The target is a thermonuclease family protein from the Rhizobium/Agrobacterium group.

Target sequence: MVICLVASAASAQQPKSSSSAFSVCGSGQRITCVVDGDTFWFRGEKIRIADIDTPELSPPRCERERERGLAAKQRLLDILNSGPLSFEIGAREEDRFGRKLRIVYRDRRSVGDILIAEGLARKWEGSRRSWCE

Starting nanobody, numbered sequentially: QVQLVESGGGLVQAGGSLRLSCTASGRSISDYGVAWFRQAPGKERDRVSAISSTGRLTWYHDSVKGRFTISRDNAKNTVYLQMNSLKPEDTAVYYCAAYEIYTADQPPPKRYWGQGTQVTVSS

Structure prediction before any mutation:
Amino acid sequence: MVICLVASAASAQQPKSSSSAFSVCGSGQRITCVVDGDTFWFRGEKIRIADIDTPELSPPRCERERERGLAAKQRLLDILNSGPLSFEIGAREEDRFGRKLRIVYRDRRSVGDILIAEGLARKWEGSRRSWCE
Amino acid sequence: QVQLVESGGGLVQAGGSLRLSCTASGRSISDYGVAWFRQAPGKERDRVSAISSTGRLTWYHDSVKGRFTISRDNAKNTVYLQMNSLKPEDTAVYYCAAYEIYTADQPPPKRYWGQGTQVTVSS
């Protein structure tokens, strides 16, 4: 008599969605990382936060722009890692450069609005305003 | 589960105006961003304008900037496209599409489409 024992797998591990997986983008493959205050990668897709503009880091045009841009980048990283995220498709699915255009929410609050309230972003108005004063 | 119905299309002479409406049922339109598209015979469906769920972000295709205005009235569950200074090249079937807010760990949901309304601009 042959007894066939079927070992049950323990519990199957569900992949967990975690905003704490964000890092600053490095030189390797970009999967889930922050580029600057209005641009990040999520699950291999490059996302532009559609409703704001943040100081430019590539290259900054003055020291104030550099300082504010670095602060915006770090603050975006912290926000994205602090809780669940939701997206709204912006005006279009993508821009002509393949970036996904999204309004981004954390705990039902707009990430763009948070950055604007902290002085790290401005509402997108169709053109950039100087950060150098 | 949101259902969209466009209205306000028709025949108009060049230089005229029309106001399109996209009325939602089943769900509140306030939960959605909305875009207008148009499709002329034999052509692809093109984006014309869009408005975010809060109304604070709008977008216009360059061919309609300054002539078309998108707006929303959440109390009436409706998004409007005011079309002024119409040209024969604006002739198309106009569709509204709704985009829901979705959790980042899910793929983007399908868009919800209306059945369209015909706009015809005569010379």
């Amino acid at each position: 008599m042959v007894i066939c024992l079927v070992a049950s797998a323990a519990s199957a591990q569900q992949p967990k969605s975690s905003s704490s997986a964000f890092s600053v983008c490095g030189s390797g493959q970009r999967i889930t990382c922050v580029v600057d205050g209005d641009t990040f990668w999520f699950r291999g897709e490059k996302i532009r936060i559609a409703d704001i503009d943040t100081p430019e880091l590539s290259p900054p045009r003055c020291e104030r722009e550099r300082e504010r841009g670095l602060a915006a980048k770090q603050r975006l990283l912290d926000i994205l890692n602090s809780g669940p995220l939701s997206f709204e498709i912006g005006a279009r699915e993508e821009d002509r450069f393949g970036r996904k255009l999204r309004i981004v929410y954390r705990d039902r609050r707009s990430v763009g609005d948070i950055l604007i309230a902290e002085g790290l972003a401005r509402k997108w108005e169709g053109s950039r305003r100087s950060w150098c004063e | 589960q949101v259902q969209l119905v466009e209205s306000g299309g028709g025949l108009v002479q060049a230089g005229g105006s029309l106001r399109l409406s996209c009325t939602a049922s089943g769900r509140s339109i306030s939960d959605y961003g909305v875009a207008w598209f148009r499709q002329a015979p034999g052509k692809e469906r093109d984006r014309v304008s869009a408005i975010s769920s809060t109304g604070r972000l709008t977008w216009y295709h360059d061919s309609v900037k300054g002539r078309f205005t998108i707006s929303r009235d959440n109390a009436k569950n409706t998004v409007y496209l005011q079309m002024n200074s119409l040209k024969p090249e604006d002739t198309a079937v106009y569709y509204c599409a709704a985009y829901e807010i979705y959790t980042a760990d899910q793929p983007p949901p399908k868009r919800y489409w209306g059945q369209g309304t015909q706009v015809t601009v005569s010379s």

All structures and binding effects here are computed rather than measured, and could be mistaken.

## Positions 99 and 102

The binder's Tyr99 rests against target Ile89, while its Tyr102 lies on Phe87, pairs with that residue's backbone and hydrogen-bonds to Arg102. Does Tyr99→Lys with Tyr102→Gly hurt binding?

Yes, predicted binding falls sharply. The pose shifts, Lys99 finds no lasting partner and Gly102 keeps only the backbone bond. Either lost ring could be responsible.

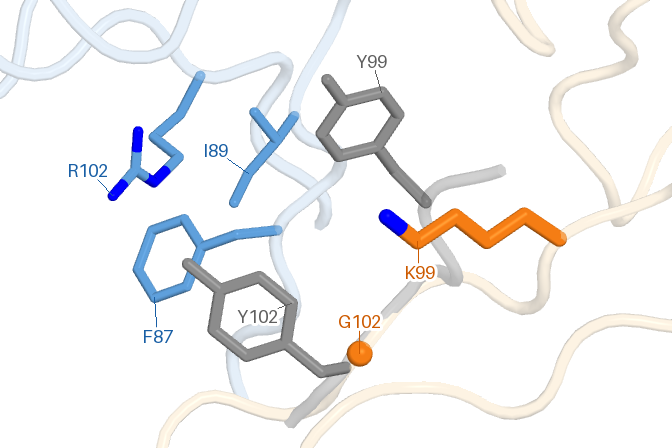
Tyr99→Lys and Tyr102→Gly beside target Phe87, Ile89 and Arg102, with old side chains gray, new ones orange and target residues blue. Only one of the repeated predictions is pictured each time, with dashes for its possible hydrogen bonds; only those that persist from model to model count as bonds in the text.

## Position 53

Ser53, in CDR2, hydrogen-bonds to target Glu88 through both backbone and side chain. Is Ser53→Leu deleterious?

Yes, it is predicted to weaken binding. Only the backbone bond survives, so the missing hydroxyl is a likely cause.

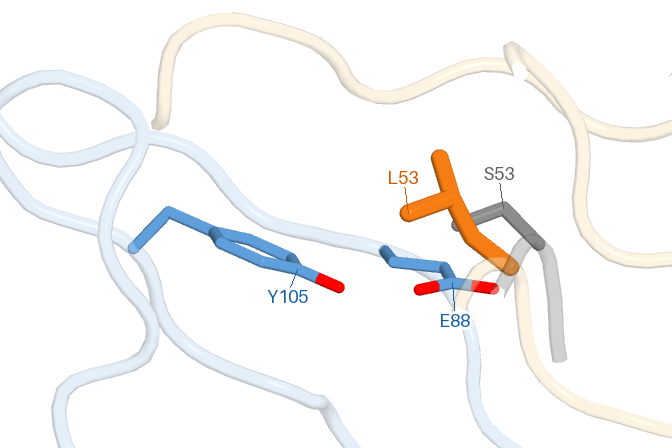
Ser53→Leu near target Glu88 and Tyr105.

## Positions 53 and 105

While Ser53 holds target Glu88, Asp105 in CDR3 makes a backbone hydrogen bond with target Arg43. Would I regret ordering Ser53→Pro with Asp105→Ala?

Probably: modelled binding is much worse, and no reliable pose emerges. Proline has neither a hydroxyl nor a backbone NH, and alanine drops a charge, so both are suspects.

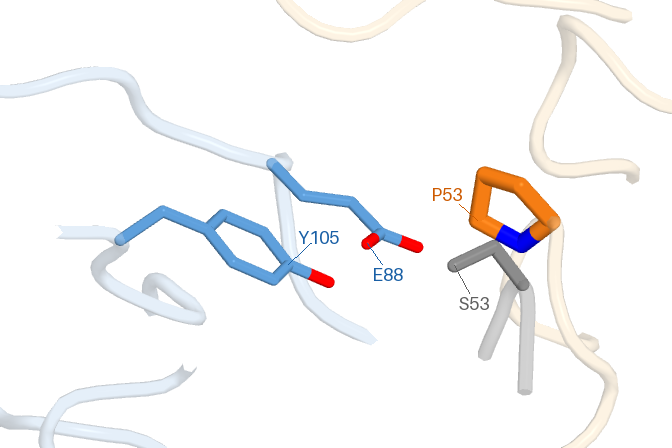
Ser53→Pro near target Glu88 and Tyr105.

## Position 101

Ile101, in CDR3, nestles against target Glu88 and Tyr105. Is Ile101→Tyr tolerated?

No, much of the predicted affinity is lost. The tyrosine leaves both partners for Ser86, suggesting that the ring cannot fit where isoleucine sits.

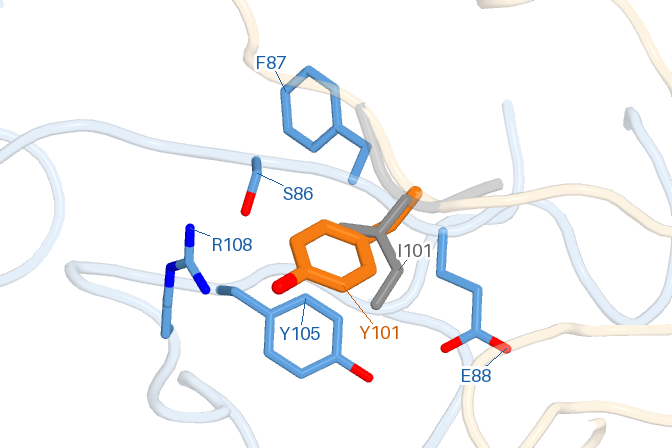
Ile101→Tyr among target Ser86, Phe87, Glu88, Tyr105 and Arg108.

## Position 104

Ala104, in CDR3, tucks against target Phe42, Leu85 and Phe87 and pairs with Leu85's backbone. Does the Ala104→Leu mutant bind less well than the working design?

Yes, far less well in the model. Leucine still reaches both phenylalanines but loses Leu85, backbone bond included. Its bulk probably pries the backbones apart.

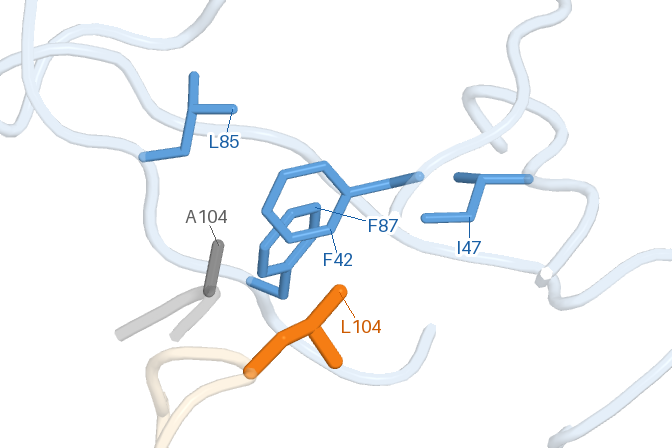
Ala104→Leu among target Phe42, Ile47, Leu85 and Phe87.

## Position 53 again

Does Ser53→Tyr, replacing the serine that bonds twice to target Glu88, hurt binding?

Yes, binding is expected to weaken. The ring lies against Glu88 and target Tyr105 and the backbone bond stays, but the side-chain bond goes, as with leucine. Extra packing apparently cannot replace a well-placed hydroxyl.

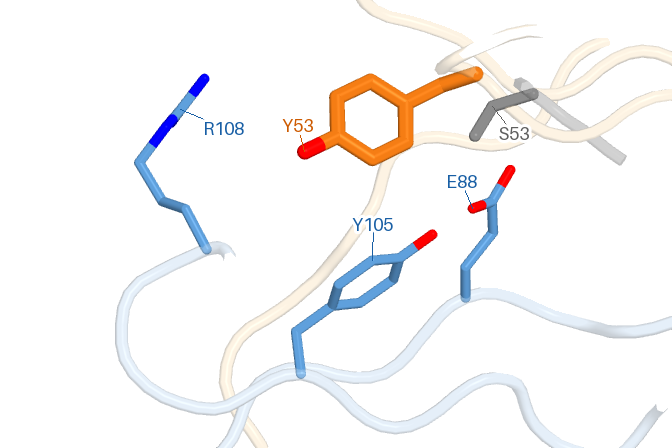
Ser53→Tyr near target Glu88, Tyr105 and Arg108.

## Positions 33 and 102

Gly33, in CDR1, just grazes target Glu88, and Tyr102 engages target Phe87 and Arg102. Is Gly33→His with Tyr102→Gly deleterious?

Yes, severely so in the prediction, which settles on no dependable pose. Both mutants carrying Gly102 fare badly, hinting that the tyrosine matters, though histidine could also crowd the interface.

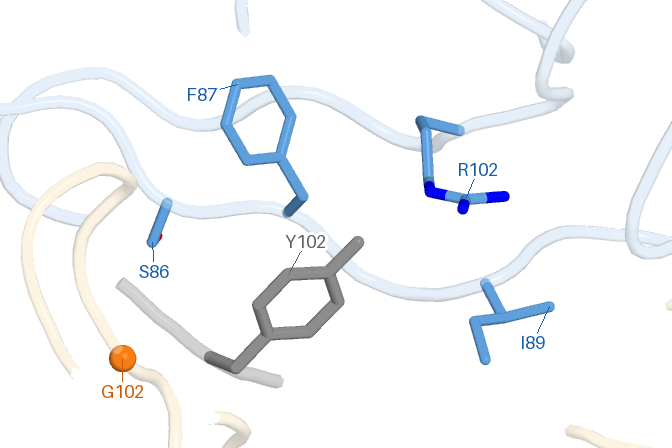
Tyr102→Gly near target Ser86, Phe87, Ile89 and Arg102.

## Positions 31 and 103

Asp31, in CDR1, has no consistent target contact, and Thr103, in CDR3, brushes target Leu85 and Ser86. Would I regret ordering Asp31→Asn with Thr103→Ser?

No, predicted binding improves, and both mutations join the working design. The contacts stay the same, so they neither explain the gain nor show which mutation supplies it.

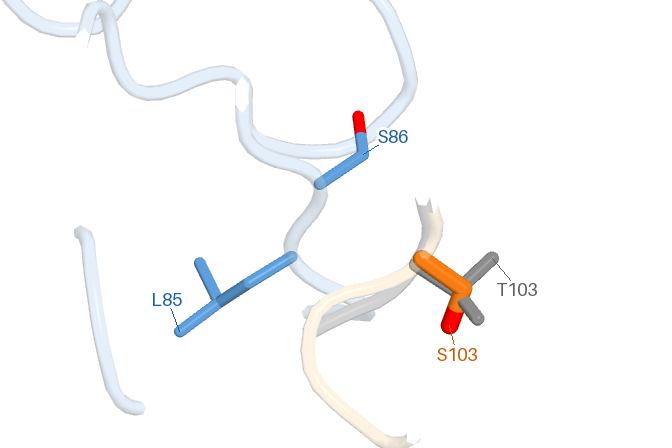
Thr103→Ser beside target Leu85 and Ser86.

## Position 99

Tyr99, in CDR3, leans on target Ile89. Is Tyr99→Glu tolerated?

Yes, and computed affinity even rises, so Glu99 enters the working design. It makes only glancing contact with Ile89, which leaves the gain unexplained. The ring at 99 seems dispensable, making Tyr102→Gly a stronger suspect in the first mutant, though lysine may do its own harm.

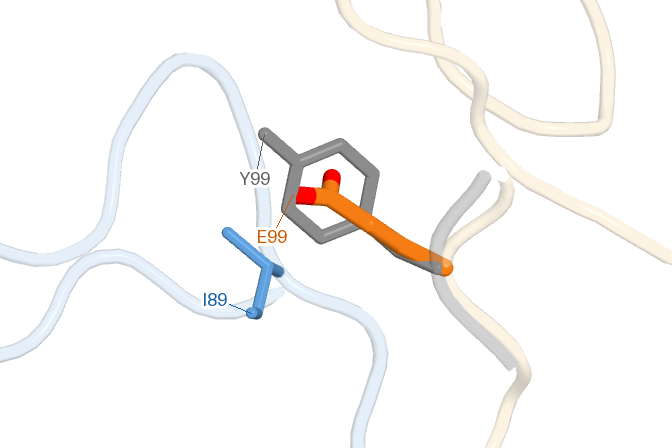
Tyr99→Glu beside target Ile89.

## Position 105

In the working design, Asp105 now forms a salt bridge with target Arg43. Does the Asp105→Glu mutant bind less well?

No, it is predicted to bind about as well. Glutamate keeps the bridge, so either acid seems to reach. The working design retains aspartate.

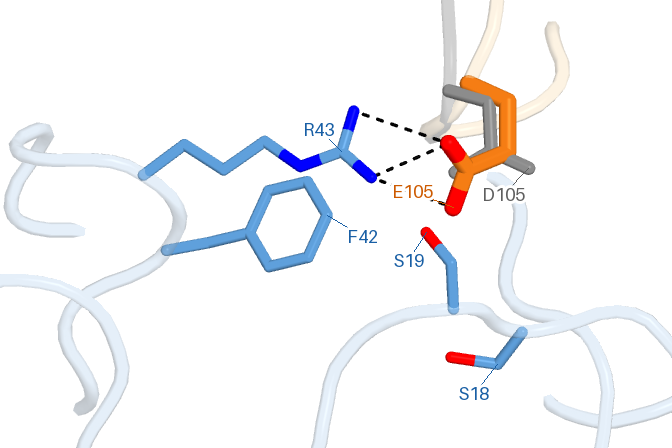
Asp105→Glu near target Ser18, Ser19, Phe42 and Arg43.

## Positions 53 and 56

Ser53 bonds to target Glu88, and Arg56, also in CDR2, forms a salt bridge with target Asp113. Does Ser53→Asp with Arg56→Lys hurt binding?

Yes, the predicted loss is large. Lysine preserves the bridge, whereas Asp53 gives up the side-chain hydrogen bond and puts a negative charge beside Glu88. Repulsion is the likelier cause, though neither mutation is tested alone.

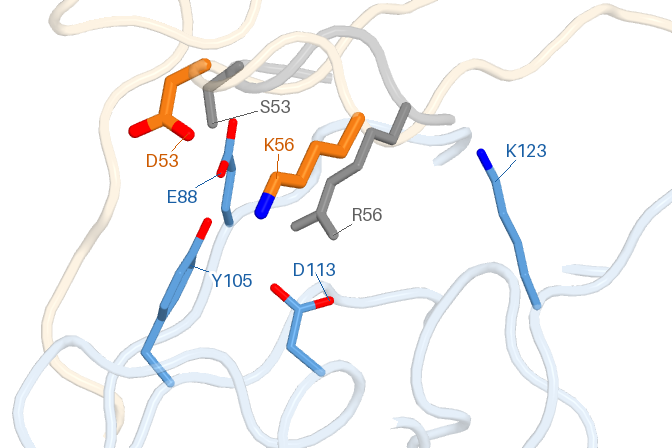
Ser53→Asp and Arg56→Lys with target Glu88, Tyr105, Asp113 and Lys123.

## Positions 57 and 105

Leu57, in CDR2, covers target Ala50, Gly90 and Ile103, while Asp105 pairs with target Arg43. Is Leu57→Glu with Asp105→Glu deleterious?

Yes, modelled binding drops steeply. Glu105 keeps its bridge and adds a hydrogen bond to target Ser19, while Glu57 touches Ala50 and Ala91 but leaves Gly90 and Ile103. Since Asp105→Glu alone is neutral, the charge on this largely nonpolar patch is probably at fault.

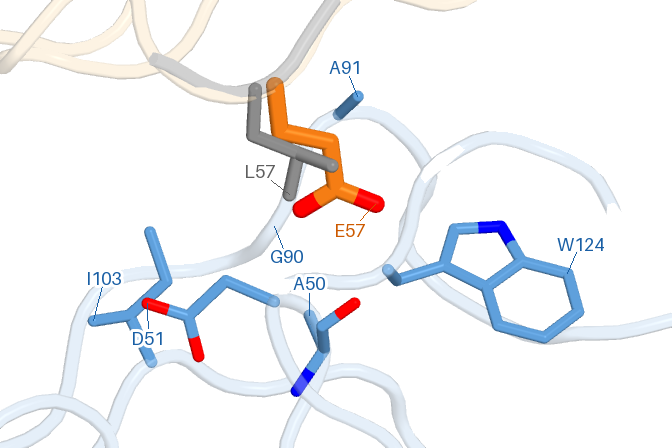
Leu57→Glu among target Ala50, Asp51, Gly90, Ala91, Ile103 and Trp124.

## Positions 57 and 100

Leu57 sits on target Ala50, Gly90 and Ile103, and Glu100, in CDR3, skims target Phe87. Would I regret ordering Leu57→Val with Glu100→Pro?

Not really: predicted binding is about the same, and the working design stands. Valine meets target Asp51 and keeps Ile103, while proline stays marginal. A smaller branched hydrophobe seems adequate at 57.

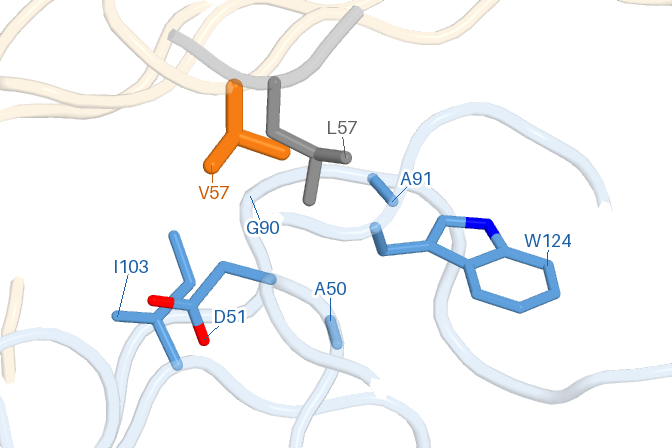
Leu57→Val among target Ala50, Asp51, Gly90, Ala91, Ile103 and Trp124.

## Positions 57 and 102

Leu57 contacts the patch around target Ile103, and Tyr102 engages target Phe87 and Arg102. Is Leu57→Ser with Tyr102→Val tolerated?

No, predicted affinity plunges, and the model cannot place the binder with confidence. Two packing side chains shrink at once, so the blame cannot be divided.

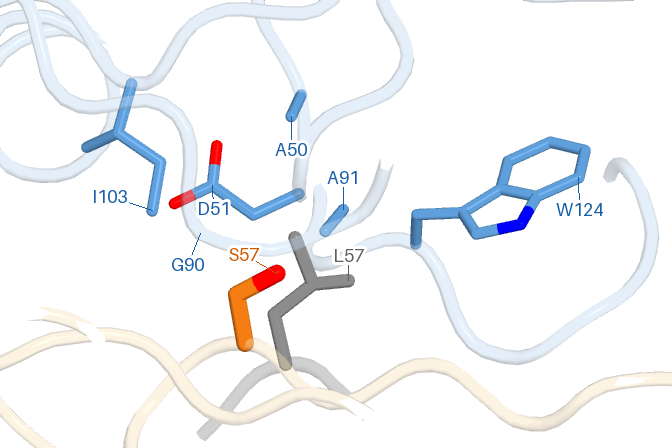
Leu57→Ser among target Ala50, Asp51, Gly90, Ala91, Ile103 and Trp124.

## Positions 57 and 111

Leu57 rests on target Ala50, Gly90 and Ile103, and Arg111, in CDR3, lightly touches target Ile89. Does the Leu57→Met, Arg111→Phe mutant bind less well?

Yes, far less well by prediction. Methionine touches Ala50, Asp51 and Ile103, Phe111 has no stable partner, and the binder's framework Arg47 slips off target Arg92. That slip also occurs with the neutral Asp105→Glu, so the contacts offer no clear explanation.

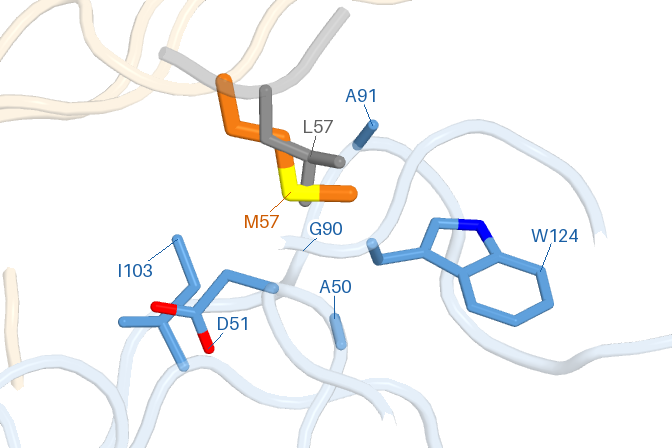
Leu57→Met among target Ala50, Asp51, Gly90, Ala91, Ile103 and Trp124.

## Position 56

Arg56 supplies the salt bridge to target Asp113. Does Arg56→Gly hurt binding?

No, computed binding is essentially unchanged, and the working design keeps arginine. Glycine loses the bridge and only grazes target Lys123. The bridge appears to contribute little, which further implicates Asp53 in the mutant that paired it with Lys56.

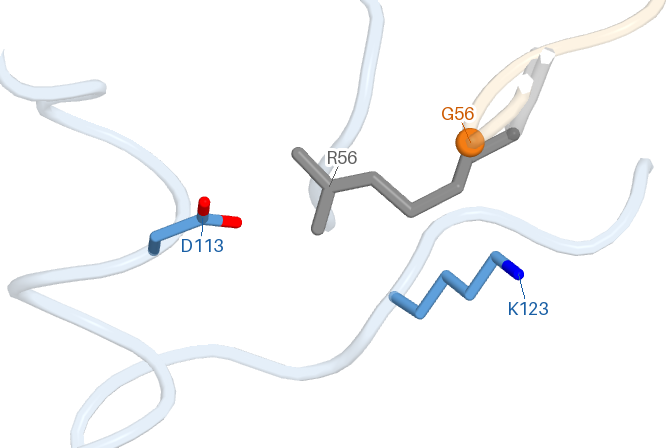
Arg56→Gly near target Asp113 and Lys123.

## What this target wants

The best design carries Asp31→Asn, Tyr99→Glu and Thr103→Ser. It is predicted to bind better than the start, with a confidently modelled interface.

Final sequence: QVQLVESGGGLVQAGGSLRLSCTASGRSISNYGVAWFRQAPGKERDRVSAISSTGRLTWYHDSVKGRFTISRDNAKNTVYLQMNSLKPEDTAVYYCAAEEIYSADQPPPKRYWGQGTQVTVSS

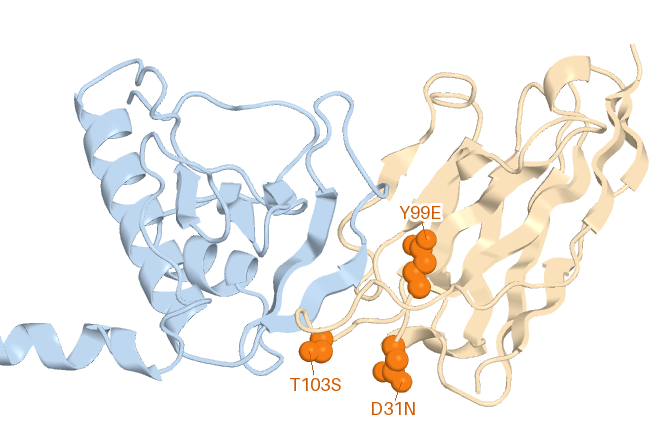
The final complex, with the target pale blue, the binder pale orange and side chains that differ from the start as orange spheres.

The predictions favor a binder that fits closely along the target's strand from Leu85 to Ile89. That means a small alanine at binder position 104, isoleucine at 101 and serine at 53, where the hydroxyl bonds to target Glu88. Tyrosine at 102 also looks important, though it is never changed alone.

Around this core, the predictions favor a branched hydrophobe at binder position 57, facing target Ile103, and accept either acid at 105, facing Arg43. The binder's Arg47 and Trp59 contact target Ala91 and Arg92 but go untested, and its Arg56 looks optional. The gains come from Glu99 and the Asn31/Ser103 pair, which make little direct contact.

The changes to avoid, going by these predictions, are extra bulk at binder positions 101 and 104, loss of the serine at 53 and, more tentatively, an acid at 53 or 57 or a small residue at 102.